The target is a DUF2642 domain-containing protein from Paenibacillaceae.

Target sequence: MDFSEILATFIGRTVEIIQTNQFLQGQLRSATDGFITVEVVSSNYIPTSQVVTVLNESISFVRILPL

Starting minibinder: SKKYLLIYFIMSPEQFQKLVELYKKGPEAAEEYLRSLLKFLKERSKEYGSEVSEEEIEEMIRKIRRAVEEAIKNPKALDAFRVFDLALRLANQ

The two are predicted to dock like this:
Amino acid sequence: MDFSEILATFIGRTVEIIQTNQFLQGQLRSATDGFITVEVVSSNYIPTSQVVTVLNESISFVRILPL
Amino acid sequence: SKKYLLIYFIMSPEQFQKLVELYKKGPEAAEEYLRSLLKFLKERSKEYGSEVSEEEIEEMIRKIRRAVEEAIKNPKALDAFRVFDLALRLANQ
């Protein structure tokens, strides 16, 4: 099972994506051979969300948060 | 006393390959790099209220080191890598 296939089993989970000196936390929405998408919710007074595309090649590792 | 540790993480193949090569060149320097990466995770996770414990960090290091040592012994094992763990339930405790 490759990296994208493993990540796909965690769709819907909250994940932390570690890239070179960058960090992203959100809900895993999709995982493909080339990229994943993560829904990130703003922490301001009016909660907003955006879907961020992350290239698999830029990822160091993904932490799956406990339920 | 017994401890329960739940670790779920998946390292990318590119990052894993980088670690394998670093370990071949110098295990001490490779370990420093790995620890700095996980320290960054710990600091950022703490800011989000999902802090990784020191115990979890040490377990991640042990699992990654073991996987790297295995990959060095068996080069064909580099194609697919993940590290995750399930908490052991104390059914007998």
């Amino acid at each position: 099972m490759d990296f994208s296939e493993i990540l796909a089993t965690f769709i819907g989970r909250t994940v932390e994506i570690i890239q070179t000196n960058q960090f992203l936390q959100g809900q895993l929405r999709s995982a493909t051979d080339g990229f994943i998408t993560v829904e990130v919710v703003s922490s301001n007074y009016i909660p907003t969300s955006q879907v961020v595309t992350v290239l698999n090649e830029s990822i160091s590792f993904v932490r799956i948060l406990p339920l | 006393s017994k401890k329960y540790l739940l670790i779920y993480f998946i390292m990318s193949p590119e990052q894993f390959q980088k670690l394998v090569e670093l370990y071949k060149k110098g295990p001490e320097a490779a370990e420093e790099y790995l620890r700095s990466l996980l320290k960054f995770l710990k600091e950022r996770s703490k800011e989000y209220g999902s802090e990784v414990s020191e115990e979890e960090i040490e377990e991640m290091i042990r699992k990654i080191r073991r996987a790297v040592e295995e990959a060095i012994k068996n080069p064909k094992a580099l194609d697919a890598f993940r590290v995750f763990d399930l908490a052991l339930r104390l059914a007998n405790q």

All structures and binding effects described here are predicted, not measured.

## Design 1

The binder edits are isoleucine 7 to phenylalanine, glutamate 14 to lysine and aspartate 85 to glycine, all at positions without steady target contact. Under these edits, predicted affinity goes up from the start. Binder Phe7, in the first strand, now meets target Arg63, plausibly because a ring offers arginine a broad surface. This design becomes the reference, the base for further edits.

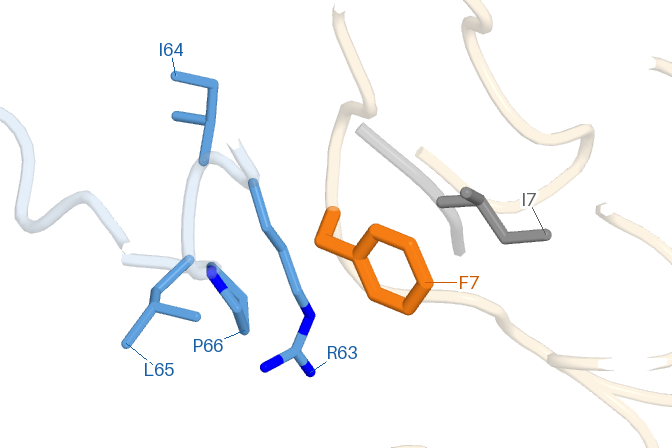
Isoleucine 7 (gray) to phenylalanine (orange), with target Arg63 through Pro66 (blue). The close-ups each come from a single predicted structure, whose polar contacts are dashed; the text goes by what most predictions agree on, which may be fewer bonds.

## Design 2

Arginine 44 to leucine and tyrosine 48 to histidine alter second-helix residues touching target Phe23; glutamate 51 to phenylalanine alters a loop grazing target Arg63. Against the reference, this variant loses on predicted affinity. The helix contacts persist, but binder Ser45 and Ser50 lose hydrogen bonds to target Arg63, which new bonds to it may not offset.

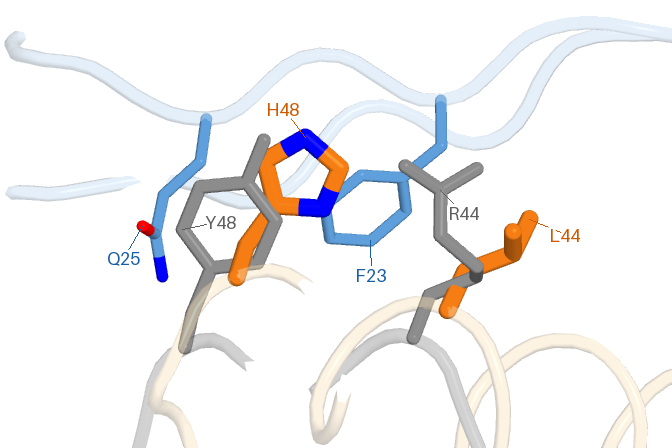
Tyrosine 48 to histidine and arginine 44 to leucine, with target Phe23 and Gln25.

## Design 3

Phenylalanine 7 to tyrosine changes a neighbor of target Arg63, while proline 13 to alanine and valine 83 to alanine change partners of target Phe3. Together they weaken predicted affinity. Binder Tyr7 keeps its contact, but both alanines let go of Phe3, the likelier cost.

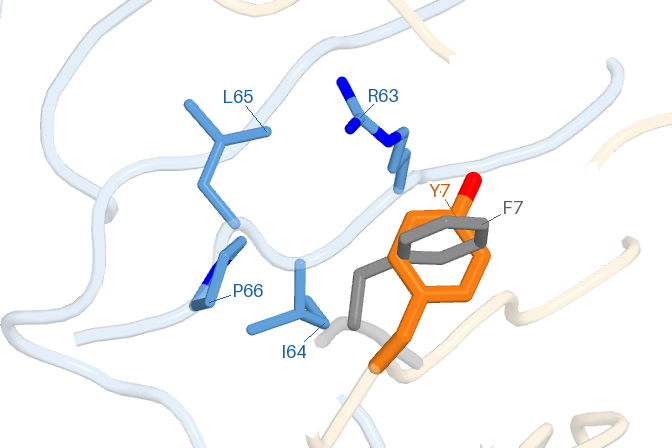
Phenylalanine 7 to tyrosine, with target Arg63 through Pro66.

## Design 4

Glutamine 15 to threonine, leucine 38 to phenylalanine and phenylalanine 84 to valine affect contacts with target Ser60, Phe61, and Asp2 and Ile6, respectively. Under these edits, modelled affinity holds roughly steady, and the reference stays. Binder Phe38 sits more firmly against target Phe61 while binder Val84 only brushes the target, so gains and losses may cancel.

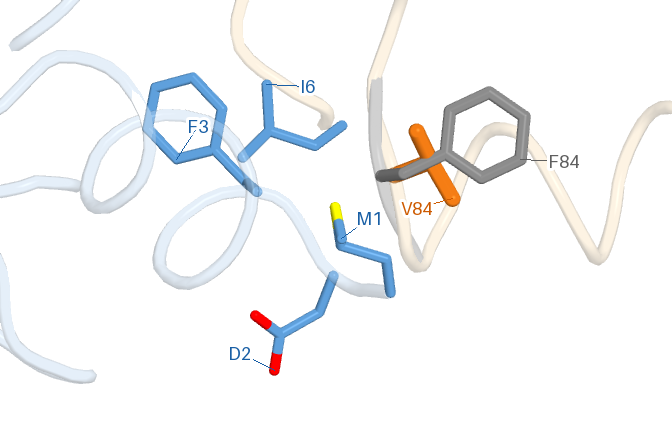
Phenylalanine 84 to valine, with target Met1, Asp2, Phe3 and Ile6.

## Design 5

Serine 12 to alanine and proline 13 to lysine replace residues against target Phe3; serine 45 to aspartate replaces one bonded to target Glu16 and Arg63. Against the reference, the variant loses heavily on predicted affinity. Binder Asp45 gains a salt bridge to Arg63, but binder Lys13 makes no steady contact. Alanine also lacks the hydroxyl that bonded to the backbone of target Ile59 and Ser60, probably loosening that anchor.

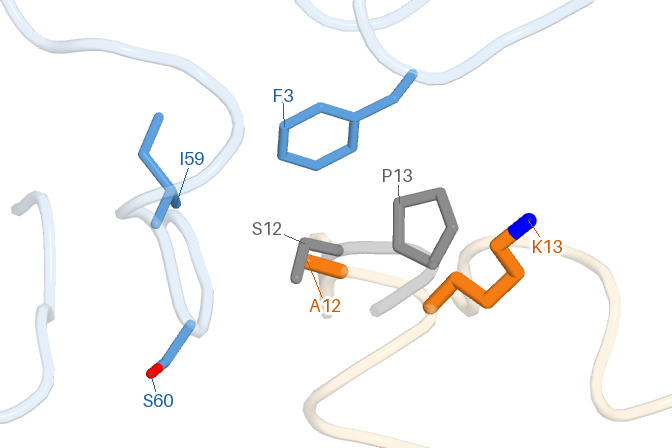
Serine 12 to alanine and proline 13 to lysine, with target Phe3, Ile59 and Ser60.

## Design 6

The edits are tyrosine 8 to phenylalanine, beside target Phe10 and Ile64; leucine 41 to glutamine, over target Ile18 and Phe61; and serine 50 to aspartate, bonded to target Glu16 and Gln25. They sharply weaken predicted affinity. The binder shifts, and its Gln41 bonds to target Arg63 but abandons the hydrophobic contacts. Polarity over a greasy patch and an acid near Glu16 could both hurt.

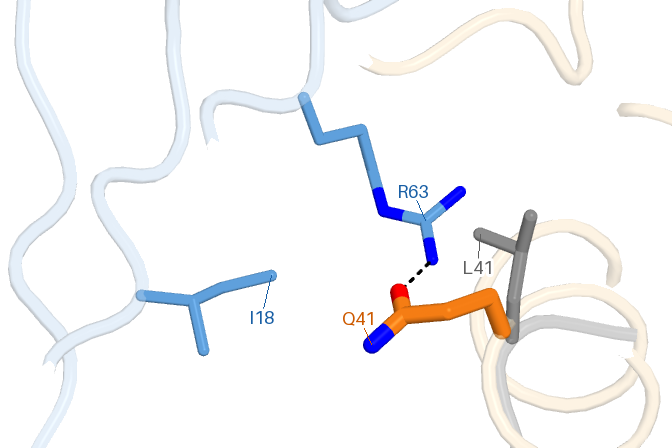
Leucine 41 to glutamine, with target Ile18 and Arg63 and the old binder overlaid on the new pose.

## Design 7

Phenylalanine 9 to leucine and leucine 37 to glutamate change neighbors of target Phe61. Isoleucine 10 to phenylalanine changes a residue nestled among target Phe3, Ile6, Leu7, Phe10 and Ile64. Under these edits, computed affinity goes down. The new ring misses target Phe3 and Leu7, suggesting it is too bulky to settle there.

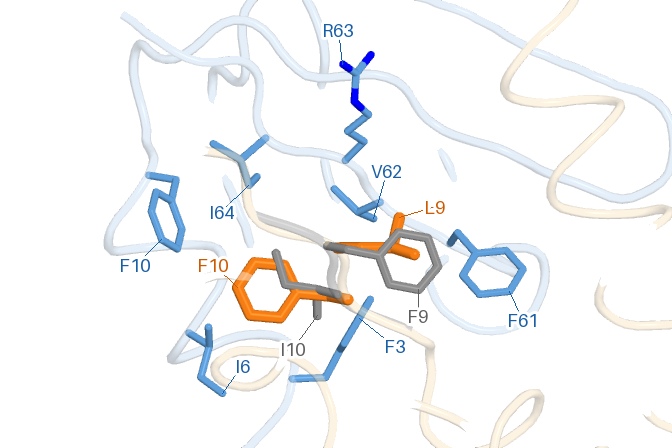
Isoleucine 10 to phenylalanine and phenylalanine 9 to leucine, with target Ile6, Phe10, Phe61 and Arg63.

## Design 8

Tyrosine 8 to leucine, proline 13 to tyrosine and phenylalanine 40 to leucine alter contacts that include target Phe10, Phe3 and Phe23, respectively. Against the reference, this variant loses on predicted affinity. Binder Leu8 keeps its partners, but binder Leu40 no longer reaches target Ile18 or Phe23. Binder Tyr13 disengages and neighboring Ser12 loses hydrogen bonds, so either region could be responsible.

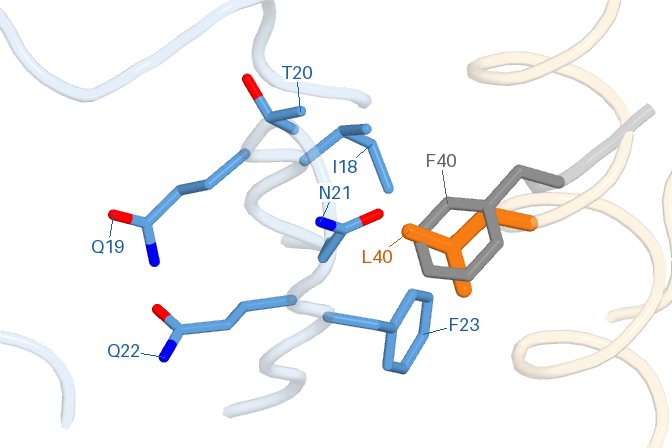
Phenylalanine 40 to leucine, with target Ile18 through Phe23.

## Design 9

Phenylalanine 9 to tyrosine, isoleucine 10 to valine and tyrosine 48 to lysine alter residues on target Phe61, the hydrophobic patch around Ile6, and Phe23 and Gln25, respectively. The combination improves predicted affinity and becomes the reference. Binder Tyr9 adds a hydrogen bond to target Arg63, binder Val10 still reaches target Phe3, Ile6 and Leu7, and the lysine keeps both partners. The added hydroxyl may help, though no edit is tested alone.

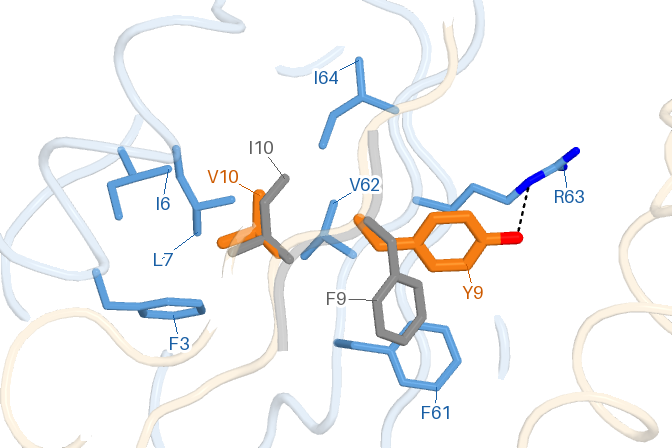
Isoleucine 10 to valine and phenylalanine 9 to tyrosine, with target Phe3, Ile6, Leu7, Phe61 and Arg63.

## Design 10

Leucine 5 to arginine and leucine 6 to valine lie by target Pro66; phenylalanine 84 to glutamine replaces a ring touching target Asp2 and Ile6. Under these edits, predicted affinity goes up, and all three carry forward. Binder Arg5 retains Pro66, Val6 remains peripheral, and Gln84 retains Ile6. The contacts do not explain the gain.

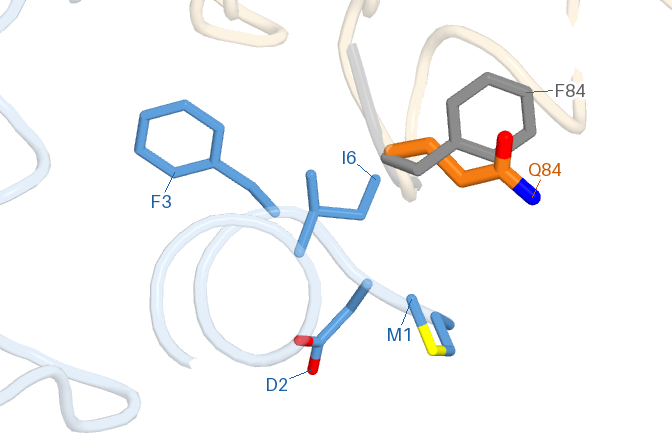
Phenylalanine 84 to glutamine, with target Met1, Asp2, Phe3 and Ile6.

## Design 11

Tyrosine 9 to tryptophan and leucine 41 to phenylalanine enlarge residues on target Phe61 and Arg63, and valine 10 to isoleucine enlarges one by target Leu7. Against the reference, the variant loses on modelled affinity. Binder Trp9 lacks the bond to Arg63, the isoleucine misses Leu7, and binder Phe41 misses target Phe23. The extra bulk seems to fit poorly.

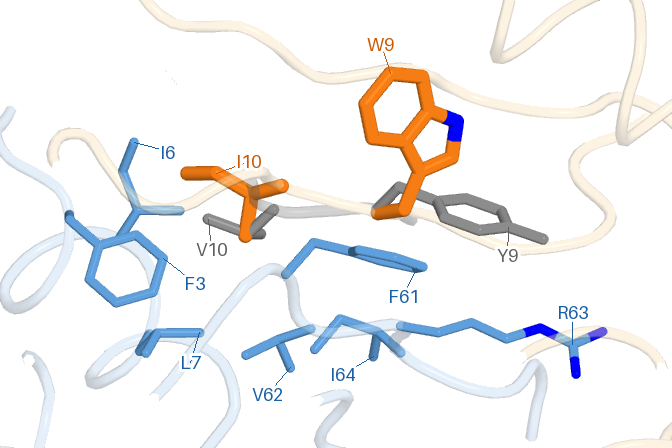
Valine 10 to isoleucine and tyrosine 9 to tryptophan, with target Phe3, Leu7, Phe61 and Arg63.

## Design 12

Leucine 41 to tyrosine, serine 50 to isoleucine and glutamate 56 to aspartate all change partners of target Arg63. They greatly weaken predicted affinity. Binder Tyr41 loses target Phe23 and Phe61. The isoleucine cannot supply serine's hydrogen bond, and the aspartate is probably too short to keep glutamate's salt bridge.

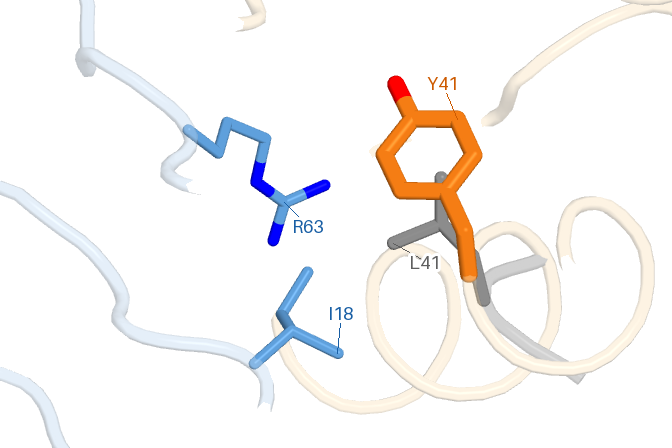
Leucine 41 to tyrosine, with target Ile18 and Arg63 and the old binder overlaid on the new pose.

## Design 13

The edits are tyrosine 8 to valine, on target Phe10 and Ile64; lysine 48 to glutamine, on target Phe23 and Gln25; and valine 52 to glutamate, grazing target Arg63. Under them, predicted affinity falls steeply. Binder Val8 keeps its partners with less surface, and binder Gln48 loses Phe23. Binder Glu52 forms a salt bridge to Arg63 as binder Glu51 and Glu56 release it, so the new bond may merely displace others.

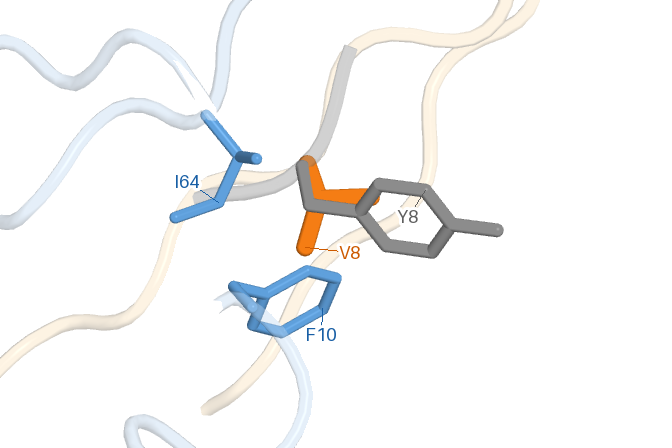
Tyrosine 8 to valine, with target Phe10 and Ile64.

## Design 14

Arginine 5 to leucine, tyrosine 8 to phenylalanine and tyrosine 9 to arginine affect contacts with target Pro66, Ile64 and Arg63, respectively. Against the reference, this variant loses badly on predicted affinity. No reliable binding arrangement emerges, so repulsion between binder Arg9 and target Arg63 is only a guess.

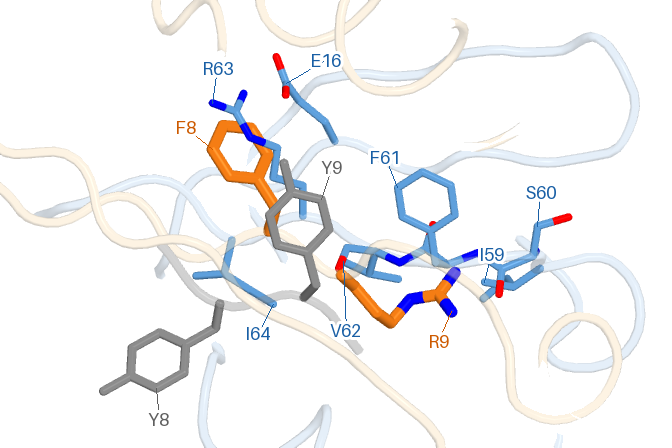
Tyrosine 9 to arginine and tyrosine 8 to phenylalanine, overlaid on the earlier pose, with target Glu16 and Ile59 through Ile64.

## Design 15

Proline 13 to phenylalanine changes a partner of target Phe3; arginine 44 to tyrosine and lysine 48 to arginine change partners of target Phe23. The set strongly weakens computed affinity. The Phe23 contacts survive, but binder Phe13 disengages and bonds around target Arg63 rearrange. Every replacement for this proline loses Phe3, suggesting that its compact, rigid ring matters.

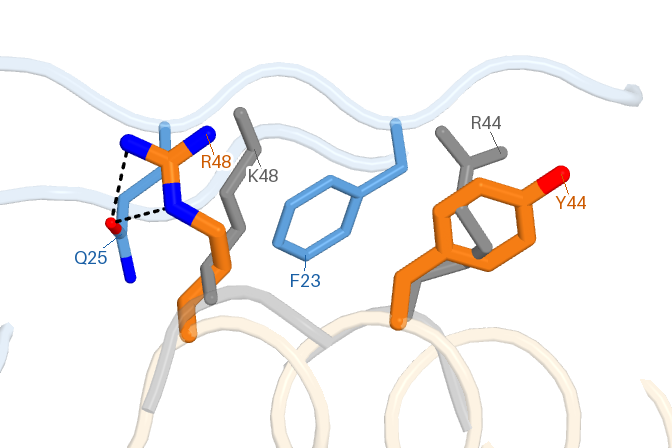
Lysine 48 to arginine and arginine 44 to tyrosine, with target Phe23 and Gln25.

## Design 16

The edits are phenylalanine 7 to tryptophan, on target Arg63, Leu65 and Pro66; methionine 11 to phenylalanine, on target Phe61; and glutamine 15 to arginine, bonded to target Ser60. Under them, predicted affinity holds about steady, and the reference stays. The tryptophan loses Arg63, but the other partners remain, suggesting room for larger side chains.

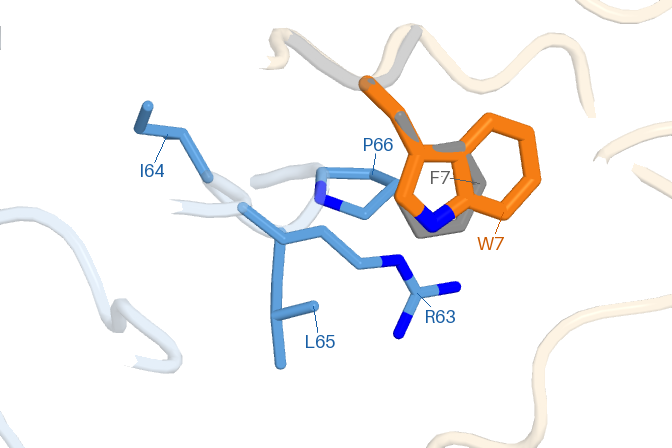
Phenylalanine 7 to tryptophan, with target Arg63 through Pro66.

## Design 17

Arginine 5 to tyrosine, valine 10 to leucine and valine 52 to isoleucine alter residues by target Pro66, Ile6 and Arg63, respectively. Against the reference, the variant loses on expected affinity. Binder Leu10 keeps its contacts and Tyr5 disengages. Binder Ile52 presses against Arg63, perhaps displacing binder Leu41 and Ser45, which lose contact with it.

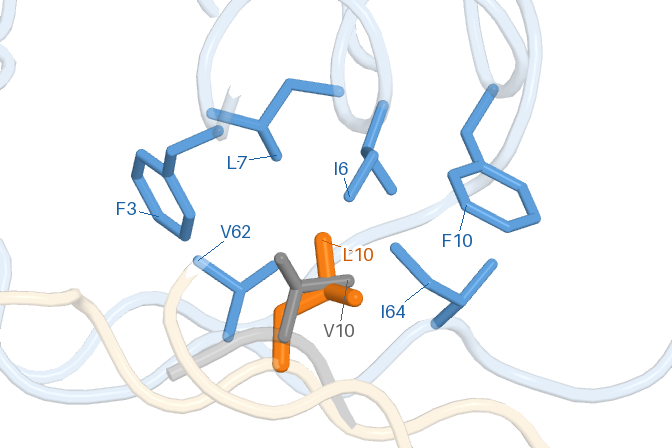
Valine 10 to leucine, with target Phe3, Ile6, Leu7 and Val62.

## Design 18

Phenylalanine 7 to tryptophan and tyrosine 8 to phenylalanine change rings along target Arg63 through Pro66; alanine 87 to arginine extends a residue brushing target Ile6. These edits leave predicted affinity about as is and are not kept. Both rings retain their partners, and binder Arg87 rests against Ile6. The hydroxyl of binder Tyr8 thus looks dispensable, pointing to the accompanying edits in designs 6 and 14.

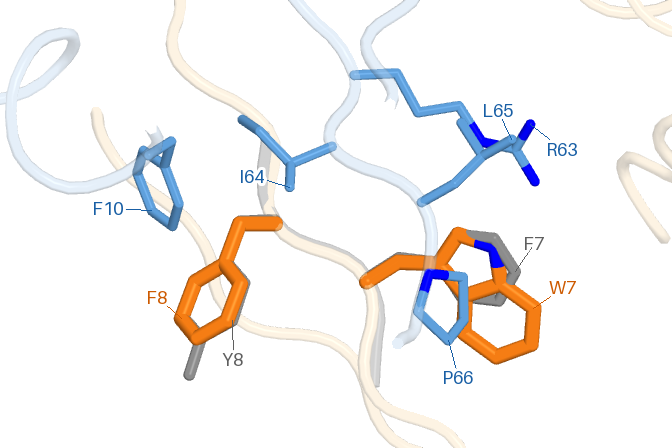
Tyrosine 8 to phenylalanine and phenylalanine 7 to tryptophan, with target Phe10 and Arg63 through Pro66.

## What the target favors

Design 10, which also carries the edits of designs 1 and 9, is the best overall, with a confidently modelled interface and far better predicted binding than the start.

Final sequence: SKKYRVFYYVMSPKQFQKLVELYKKGPEAAEEYLRSLLKFLKERSKEKGSEVSEEEIEEMIRKIRRAVEEAIKNPKALDAFRVQGLALRLANQ

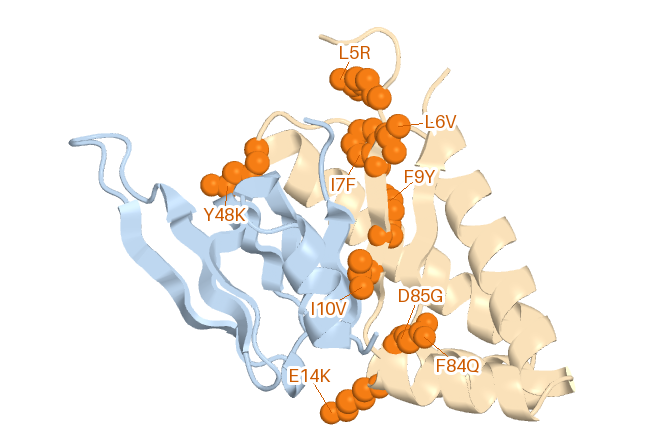
The final complex, with the target pale blue, the binder pale orange and changed side chains as orange spheres.

The predictions favor a binder whose backbone at positions 8, 10 and 12 pairs with target Ile64, Val62 and Ser60. Along it they prefer aromatic rings at 7 and 8, tyrosine at 9, a small hydrophobic valine at 10, and serine and proline at 12 and 13. Binder Phe40 and Leu41 cover the hydrophobic surface around target Ile18 and Phe23, while binder Tyr9, Ser45, Ser50 and Glu56 give target Arg63 polar partners.

Designs that replace binder Pro13, Leu41 or Ser50, enlarge position 10, or put a positive charge at 9 all fare worse in prediction. They mark what to avoid, though the blame is inferred because the edits always come in groups.